# Fitting a nanobody to the helices of FliT

A glycine sits within a helix of the flagellar biosynthesis protein FliT from Lonsdalea, leaving backbone exposed where a side chain would normally stand. The surface around it is our target. Every structure and effect on binding described here comes from computation, not experiment.

Target sequence: MEASKSVLACYQQILELSDRMLALAKKTKWAELIEVEQLYLEAVGLLPGLIEYNNKVSSVEQRRIKQCLDTILENETLITQLLESRMNELRGLIGQSVRQQSVNAAYHKFADGDSMLPGGGKE

Starting nanobody: QVQLQESGGGLVQAGGSLRLSCAASGSTTRWIDQGWYRQAPGKQRELVAVINRAVIFTADSVKGRFTISRDNAKNTVYLQMDSLRPEDTAVYYCNAMENRYADLLYWGQGTQVTVSS

Predicted structure:
């Protein structure tokens, strides 16, 4: 009874994809990262079924799986940090746009002859 | 100990819709990956859809008809099933993997979906 794909091979594929994702995140290639993450998520999704059907994992394989998993989790941490930094950057840009609209609104109000300046009012 | 509870299965006519829910409970609820799987009689359990952060994978056989989503505030994963077909008949299981360690893999008990023609 030879299974087609081993649990170790699945972790090795996930590791390869996670390395590719980290490289893309470091190069700020976000669109390509999303494409590779689709492949990554598919591979991760196959893992539960493989684990359910494969209960024969040697001590050597367990150690190799752990090494793969440790690196996979480290890569995900770094990718997440890079994504969070990008999201914070975008939030800052959105905040700047809102402040610019408020300045434009204040300028328009001032141009219409509102005499309450500076800090004097909102009317 | 983490517990997963599926709900929302039942009998539905072809072309109909169902929404499955999977509520998670337990002291460790930070999920990396959550998914839906199905097992038809005499077949192996197959991946239907899985979600990680905001990225989603959906199997080709159900793409465009099934949508996975997650509500982190309710610690619940959903599977919206539209345009159902008799071949979608199966027991549907939710799954959660907390750090991709094999011993942190959690399955629900399953919910039956039966689609009549």
């Amino acid at each position: 009874m030879e299974a087609s794909k081993s649990v170790l091979a699945c972790y090795q594929q996930i590791l390869e994809l996670s390395d590719r994702m980290l490289a893309l995140a470091k190069k700020t290639k976000w669109a390509e990262l999303i494409e590779v993450e689709q492949l990554y998520l598919e591979a991760v999704g196959l893992l539960p079924g493989l684990i359910e059907y494969n209960n024969k994992v040697s001590s050597v394989e367990q150690r190799r799986i752990k090494q793969c998993l440790d690196t996979i989790l480290e890569n995900e941490t770094l990718i997440t940090q890079l994504l969070e930094s990008r999201m914070n950057e975008l939030r800052g840009l959105i905040g700047q746009s809102v402040r610019q609209q408020s300045v434009n609104a204040a300028y328009h109000k001032f141009a219409d002859g509102d005499s309450m300046l500076p800090g004097g009012g909102k009317e | 100990q983490v517990q997963l509870q599926e709900s929302g299965g039942g009998l539905v006519q072809a072309g109909g819709s169902l929404r499955l829910s999977c509520a998670a409970s337990g002291s460790t609820t930070r999920w990396i990956d959550q998914g839906w799987y199905r097992q038809a009689p005499g077949k192996q359990r197959e991946l239907v859809a899985v979600i990680n952060r905001a990225v989603i994978f959906t199997a080709d056989s159900v793409k465009g008809r099934f949508t996975i989503s997650r509500d982190n505030a309710k610690n619940t994963v959903y599977l919206q099933m539209d345009s159902l077909r008799p071949e979608d008949t199966a027991v549907y299981y939710c799954n959660a993997m907390e750090n991709r360690y094999a011993d942190l893999l959690y399955w629900g008990q399953g919910t039956q979906v039966t689609v009549s023609s």

Numbering runs sequentially along each chain, without an antibody scheme. The binder's framework Tyr37 hydrogen-bonds to the backbone of that glycine, target Gly45. Its CDR2 loop covers target Leu41, while CDR3 reaches target Pro48 and Leu69. Each mutant is made from the working design, the best binder so far, and compared with it.

## CDR3 and the surface around target Tyr11

Q: What does A102P/D103S/L105S do?

A: Predicted affinity increases, and this becomes the working design. Binder Ala102 only grazes target Tyr11 and Ile51, whereas proline settles against both and reaches target Ile65. Its rigid, nonpolar ring may outweigh the packing that L105S gives up, though no mutation is tested alone. Binder position 103 makes no lasting contact either way.

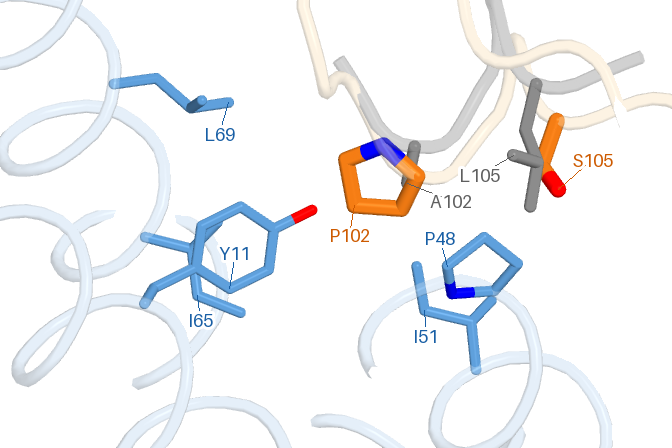
A102P and L105S, with old side chains gray, new ones orange, and target Tyr11, Pro48, Ile51, Ile65 and Leu69 blue. Here and below, any dashes link polar atoms that lie close in one sampled model; only those that persist from model to model count as bonds in the text.

Q: How does N95Q/R100Y/Y101Q fare?

A: It comes out far behind in the prediction. Binder Tyr100 gains target Ile72 and Leu73 but trades arginine's salt bridge to target Glu76 for a hydrogen bond. Binder Gln95 loosens from target Pro48, and the nanobody moves. The added packing apparently cannot compensate.

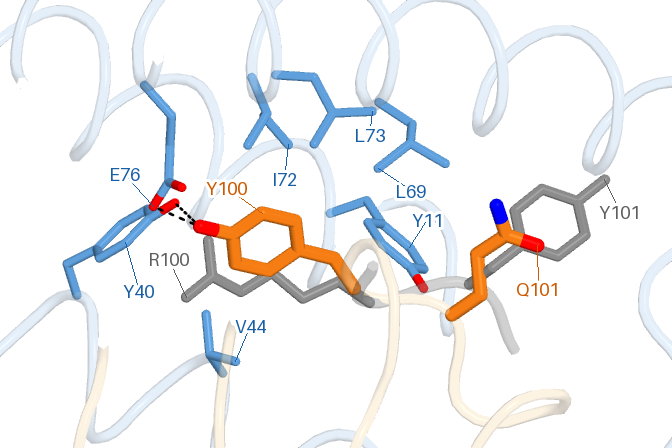
R100Y and Y101Q among target Tyr11, Tyr40, Leu69 and Glu76.

## CDR2 and the helix around target Leu41

Q: What follows from N52A/V55R/I56T?

A: It is expected to help, and it becomes the working design. Binder Arg55 keeps valine's packing against target Glu37 and Leu41 and adds a salt bridge to that glutamate, a plausible source of the gain. Binder Thr56 preserves a backbone hydrogen bond with target Gln38, while position 52 stays peripheral.

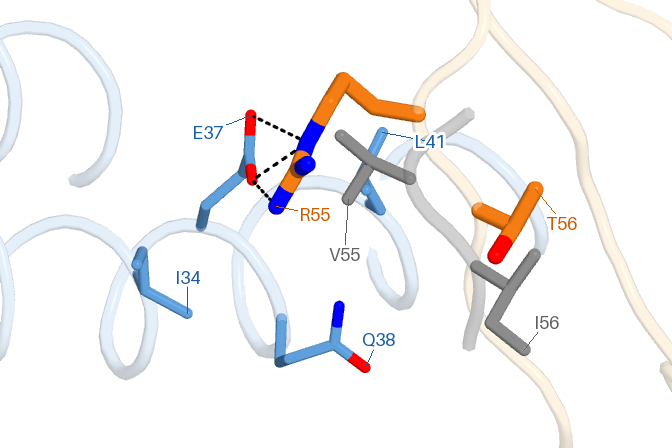
V55R and I56T beside target Glu37, Gln38 and Leu41.

Q: Where does V50F/T56I/F57S land?

A: Predicted affinity decreases sharply. Binder Phe57 spans target Gln38, Leu41 and Glu42, but the small serine keeps only the leucine. Binder Phe50 trades target Leu41 for Val44, and Ile56 lacks the backbone hydrogen bond. Isoleucine makes that bond in the starting design, so its neighbours are the likelier cause.

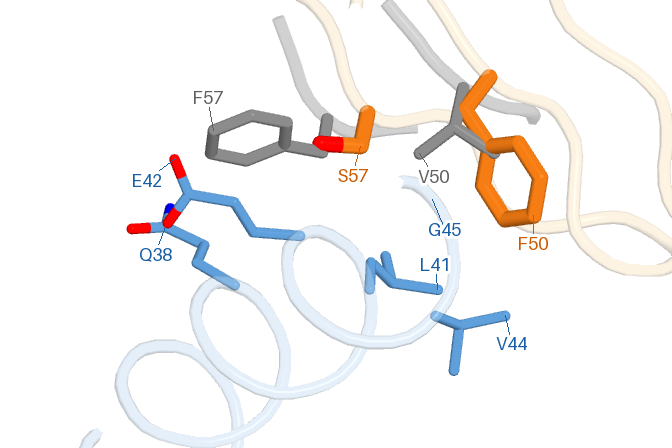
F57S and V50F with target Gln38, Leu41, Glu42, Val44 and Gly45.

Q: And V50I/R55H/F57I?

A: The mutant is much less likely to bind, by the model. Binder His55 offers target Glu37 a hydrogen bond in place of a salt bridge, as expected of a mostly neutral side chain. Binder Ile50 loses target Leu41, and binder Ile57 loses target Glu42.

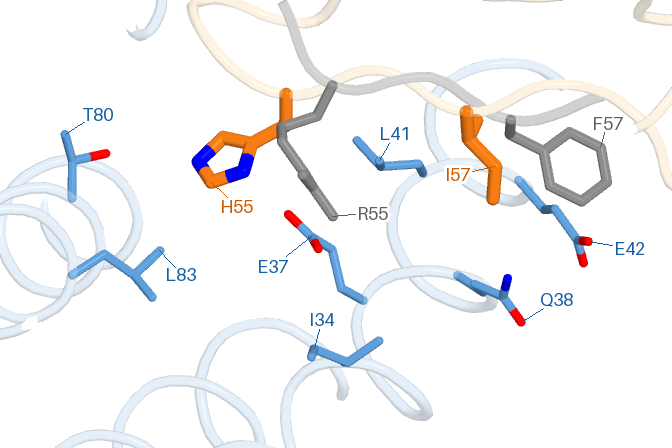
R55H and F57I near target Glu37, Gln38, Leu41 and Glu42.

## Across the site, from target Glu42 to Glu76

Q: What is the effect of W31F/M97I/R100D?

A: It is expected to hurt. Binder Asp100 loses arginine's hydrogen bonds with target Tyr11 and Tyr40 and its bridge to target Glu76, which may repel an acid. Binder Phe31 loses tryptophan's hold on target Leu73 and Glu76. The nanobody repositions, although its Ile97 retains methionine's contacts.

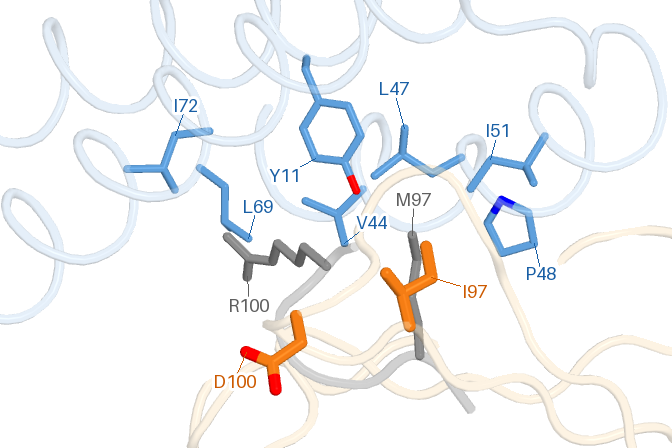
M97I and R100D with target Tyr11, Val44, Leu47, Pro48 and Leu69.

Q: How does F57Y/N95L/Y101T compare?

A: It comes out behind in the prediction. Binder Tyr57 keeps the ring's contacts and adds a hydrogen bond to target Glu42, and binder Leu95 still meets target Pro48. The short binder Thr101, however, only brushes target Leu69. That loss, with thinner packing elsewhere, may outweigh the new bond.

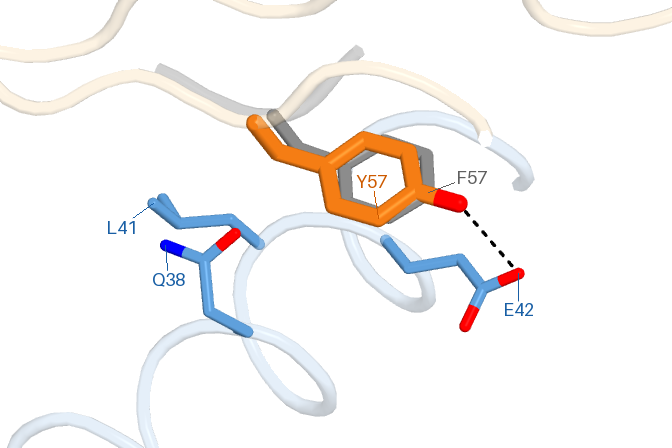
F57Y beside target Gln38, Leu41 and Glu42.

Q: What happens with F57L/Y101F/P102D?

A: Predicted affinity falls steeply. Binder Asp102 leaves the patch of target Tyr11, Ile51 and Ile65, probably because a charge is costly to bury there. The nanobody reorients, and its Phe101 meets target Lys66 instead of Leu69. Binder Leu57 keeps phenylalanine's partners.

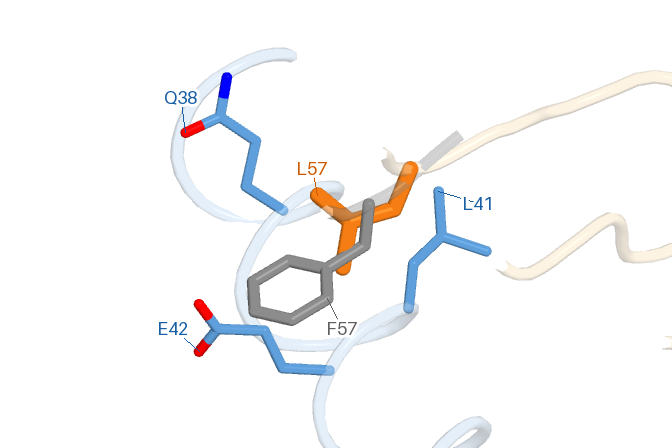
F57L beside target Gln38, Leu41 and Glu42.

Q: What about W31F/F57Y/R100D?

A: This is expected to hurt badly. Binder Tyr57 again bonds to target Glu42, but binder positions 31 and 100 both disengage, giving up their contacts with target Glu76. In the altered pose, binder Pro102 also loses target Ile51.

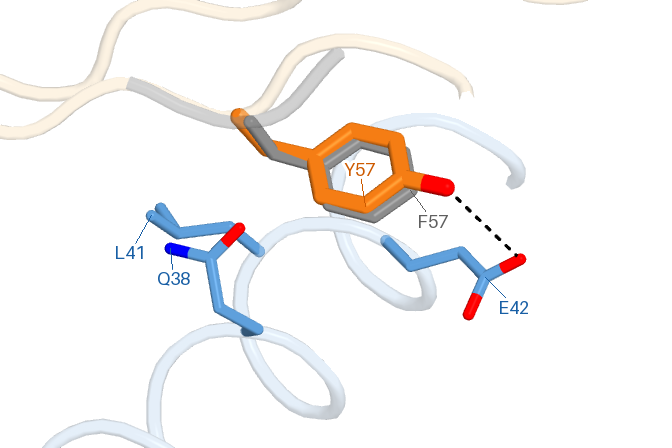
F57Y with target Gln38, Leu41 and Glu42.

Q: How does D33T/R55P/F57L turn out?

A: It falls far behind in the prediction. Binder Pro55 has no charge to pair with target Glu37, and binder Leu57 loses target Gln38. Binder Thr33 still rests on target Val44, but the nanobody moves and its Trp31 comes away from target Leu73 and Glu76.

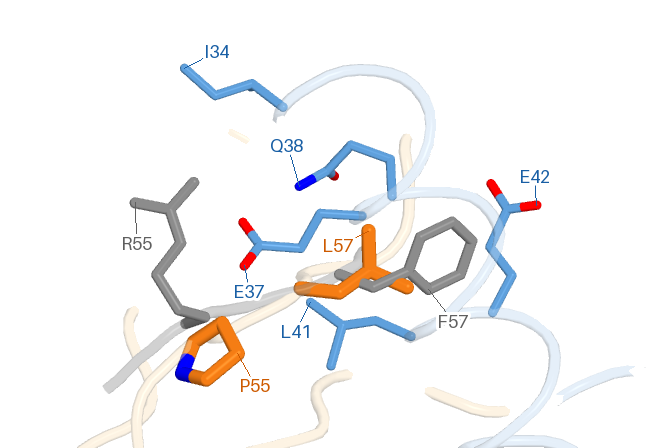
R55P and F57L near target Glu37, Gln38, Leu41 and Glu42.

Q: What does F57Y/R100D/L104R bring?

A: Predicted affinity decreases. Binder Asp100 again forfeits arginine's network, Tyr57 adds its hydrogen bond, and Arg104 finds no stable partner. The loss is milder than with W31F/F57Y/R100D, which suggests that keeping binder Trp31 matters, although L104R could also contribute.

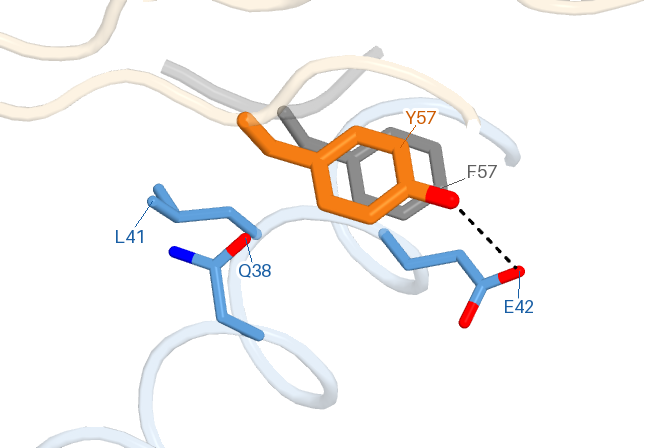
F57Y alongside target Gln38, Leu41 and Glu42.

## The patch around target Pro48 and Ile51

Q: What comes of R100D/Y101D/P102L?

A: By the model, binding becomes much less likely. Binder Asp101 and Leu102 hold no lasting contact, and Asp100 merely skims target Lys66 as the nanobody resettles. Adjacent acids seem poorly suited to a largely nonpolar surface bordered by target Glu76.

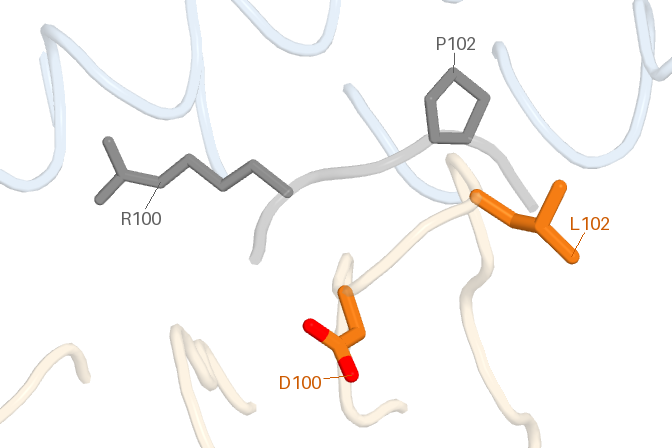
P102L and R100D, with the old binder laid onto the new pose and no target residue close enough to draw.

Q: Where does R53S/F57H/P102I rank?

A: It ends up behind in the prediction. Binder Ile102 keeps target Ile51 and reaches target Val57 but loses target Tyr11 and Ile65, so shape may matter as well as hydrophobicity. Binder His57 swaps packing for a hydrogen bond at target Gln38, and R53S removes only glancing contacts.

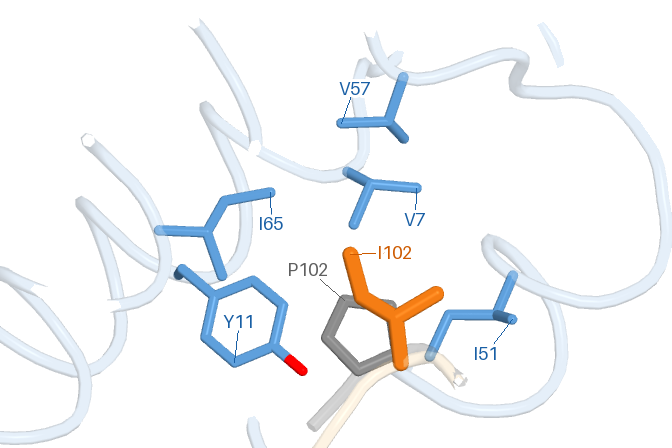
P102I among target Tyr11, Ile51, Val57 and Ile65.

Q: How does N99D/Y101D/P102G do?

A: It is expected to hurt greatly. The model cannot place this mutant reliably, so new contacts cannot explain the result. Removing the binder rings that cover target Leu69, Tyr11, Ile51 and Ile65, while adding charge and flexibility, may unsettle the loop.

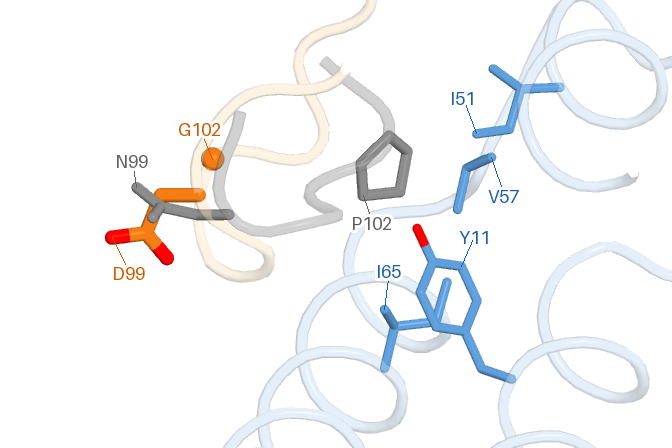
P102G and N99D laid onto the working design's pose, near target Tyr11, Ile51, Val57 and Ile65.

Q: And T56I/M97Q/S105D?

A: Predicted affinity drops a long way, and no trustworthy pose emerges. In the working design, Met97 lies against target Leu47, Pro48 and Ile51. A polar glutamine there, with an acid nearby, could be a poor match, but this is conjecture.

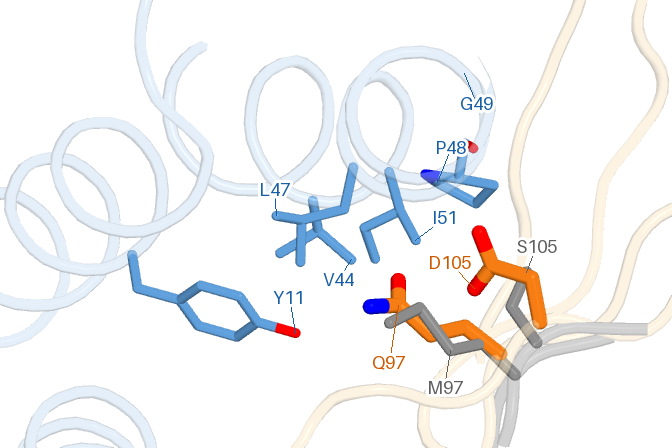
M97Q and S105D laid onto the working design's pose, near target Leu47, Pro48 and Ile51.

Q: What does D33N/F57L/N95H change?

A: The prediction puts it far behind. Binder Asn33 and His95 keep target Val44 and Pro48, respectively. Binder Leu57 loses target Gln38, and binder Arg45 loses a salt bridge to target Glu52. These scattered changes only partly explain so large a drop.

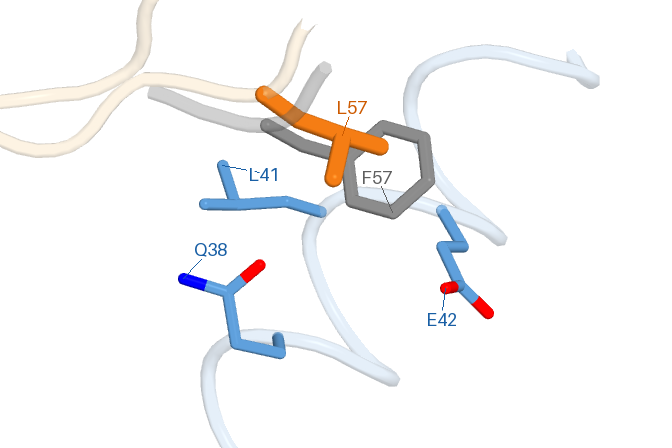
F57L with target Gln38, Leu41 and Glu42.

Q: What is the result of F57L/M97Q/P102I?

A: The mutant is far less likely to bind, by the model, and its placement is too uncertain to read contacts from. Both mutants carrying M97Q share this problem, hinting that binder position 97 should stay nonpolar, though neither isolates it.

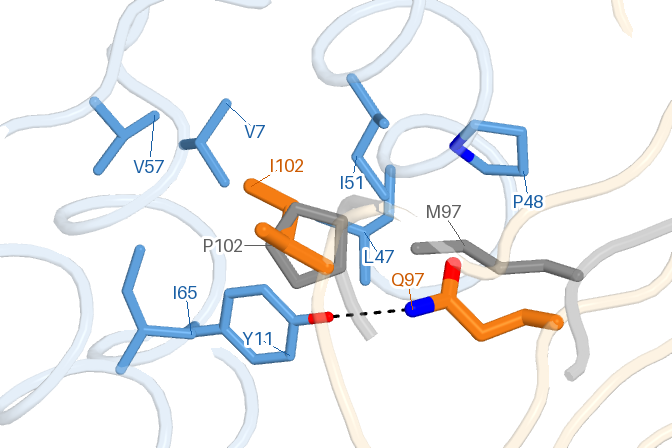
P102I and M97Q with target Tyr11, Leu47, Pro48, Ile51 and Ile65.

## The helix bearing target Leu69 and Leu73

Q: How does F57Y/R100F/S105Y perform?

A: A large decrease in predicted affinity follows. Binder Phe100 gains target Ile72 and Leu73, binder Tyr105 gains target Ile51 and Glu52, and binder Tyr57 bonds to target Glu42. But phenylalanine cannot replace arginine's polar links to target Tyr40 and Glu76, and the nanobody moves. Those links may count for more than added bulk.

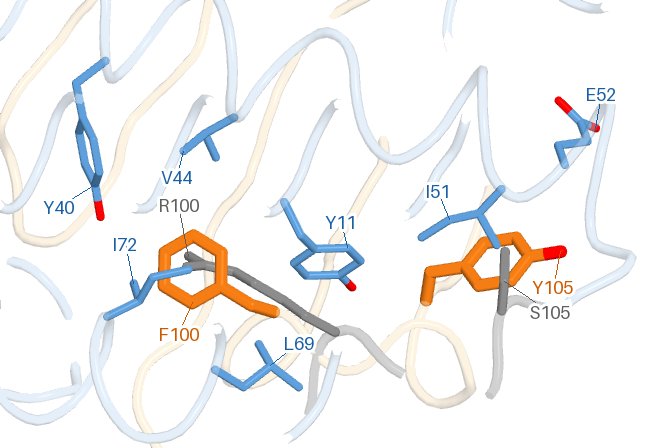
R100F and S105Y among target Tyr40, Ile51, Glu52, Leu69 and Ile72.

Q: What happens with F57Y/N99I/Y101N?

A: The combination is expected to hurt. Binder Ile99 picks up target Leu73 and binder Tyr57 makes its usual hydrogen bond, but binder Asn101 scarcely reaches target Leu69. The nanobody settles differently, and its Trp31 loses target Leu73 and Glu76, possibly displaced by the isoleucine.

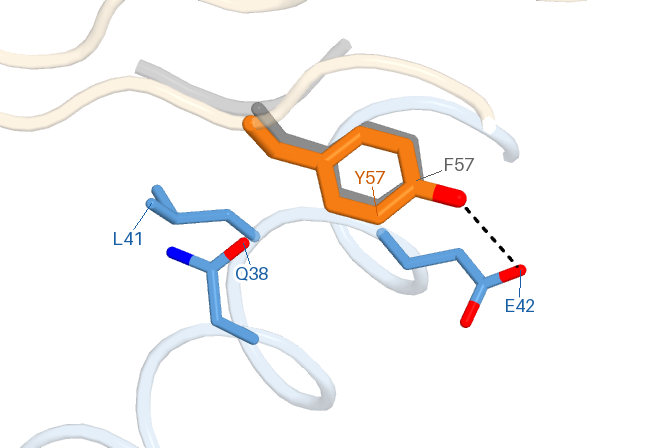
F57Y next to target Gln38, Leu41 and Glu42.

## The whole interface

The best design combines A102P/D103S/L105S with N52A/V55R/I56T. It comes out far ahead of the start in the prediction, with a confidently modelled interface.

Final nanobody: QVQLQESGGGLVQAGGSLRLSCAASGSTTRWIDQGWYRQAPGKQRELVAVIARARTFTADSVKGRFTISRDNAKNTVYLQMDSLRPEDTAVYYCNAMENRYPSLSYWGQGTQVTVSS

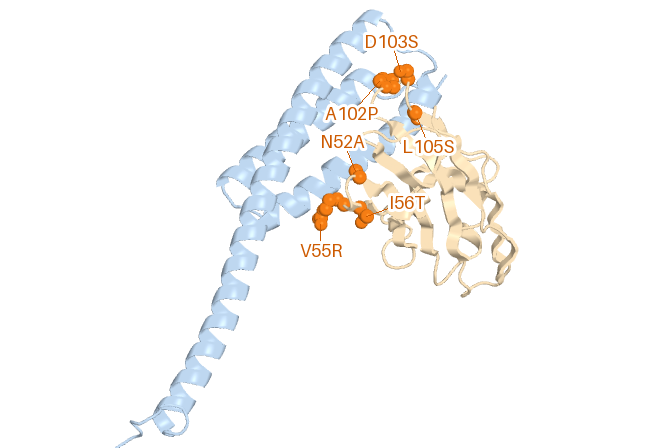
The final complex, with the target pale blue, the binder pale orange and side chains that differ from the start as orange spheres.

Because mutations come in groups, preferences at single positions are inferences. The predictions favor a nonpolar centre flanked by positive charges: binder Arg55 paired with target Glu37, and binder Arg100 with target Glu76. Between them, they favor a nonpolar side chain at binder position 97 over target Pro48, proline at 102 against target Tyr11, Ile51 and Ile65, and phenylalanine at 57 across target Leu41. Large aromatic rings at binder positions 31 and 101 cover target Leu73 and Leu69, while binder Tyr37, never varied, sits over target Gly45.

The predictions disfavor acids at binder positions 100 to 102, glutamine at 97, smaller replacements for the aromatic rings, and extra packing or hydrogen bonds bought at the cost of either arginine's salt bridge.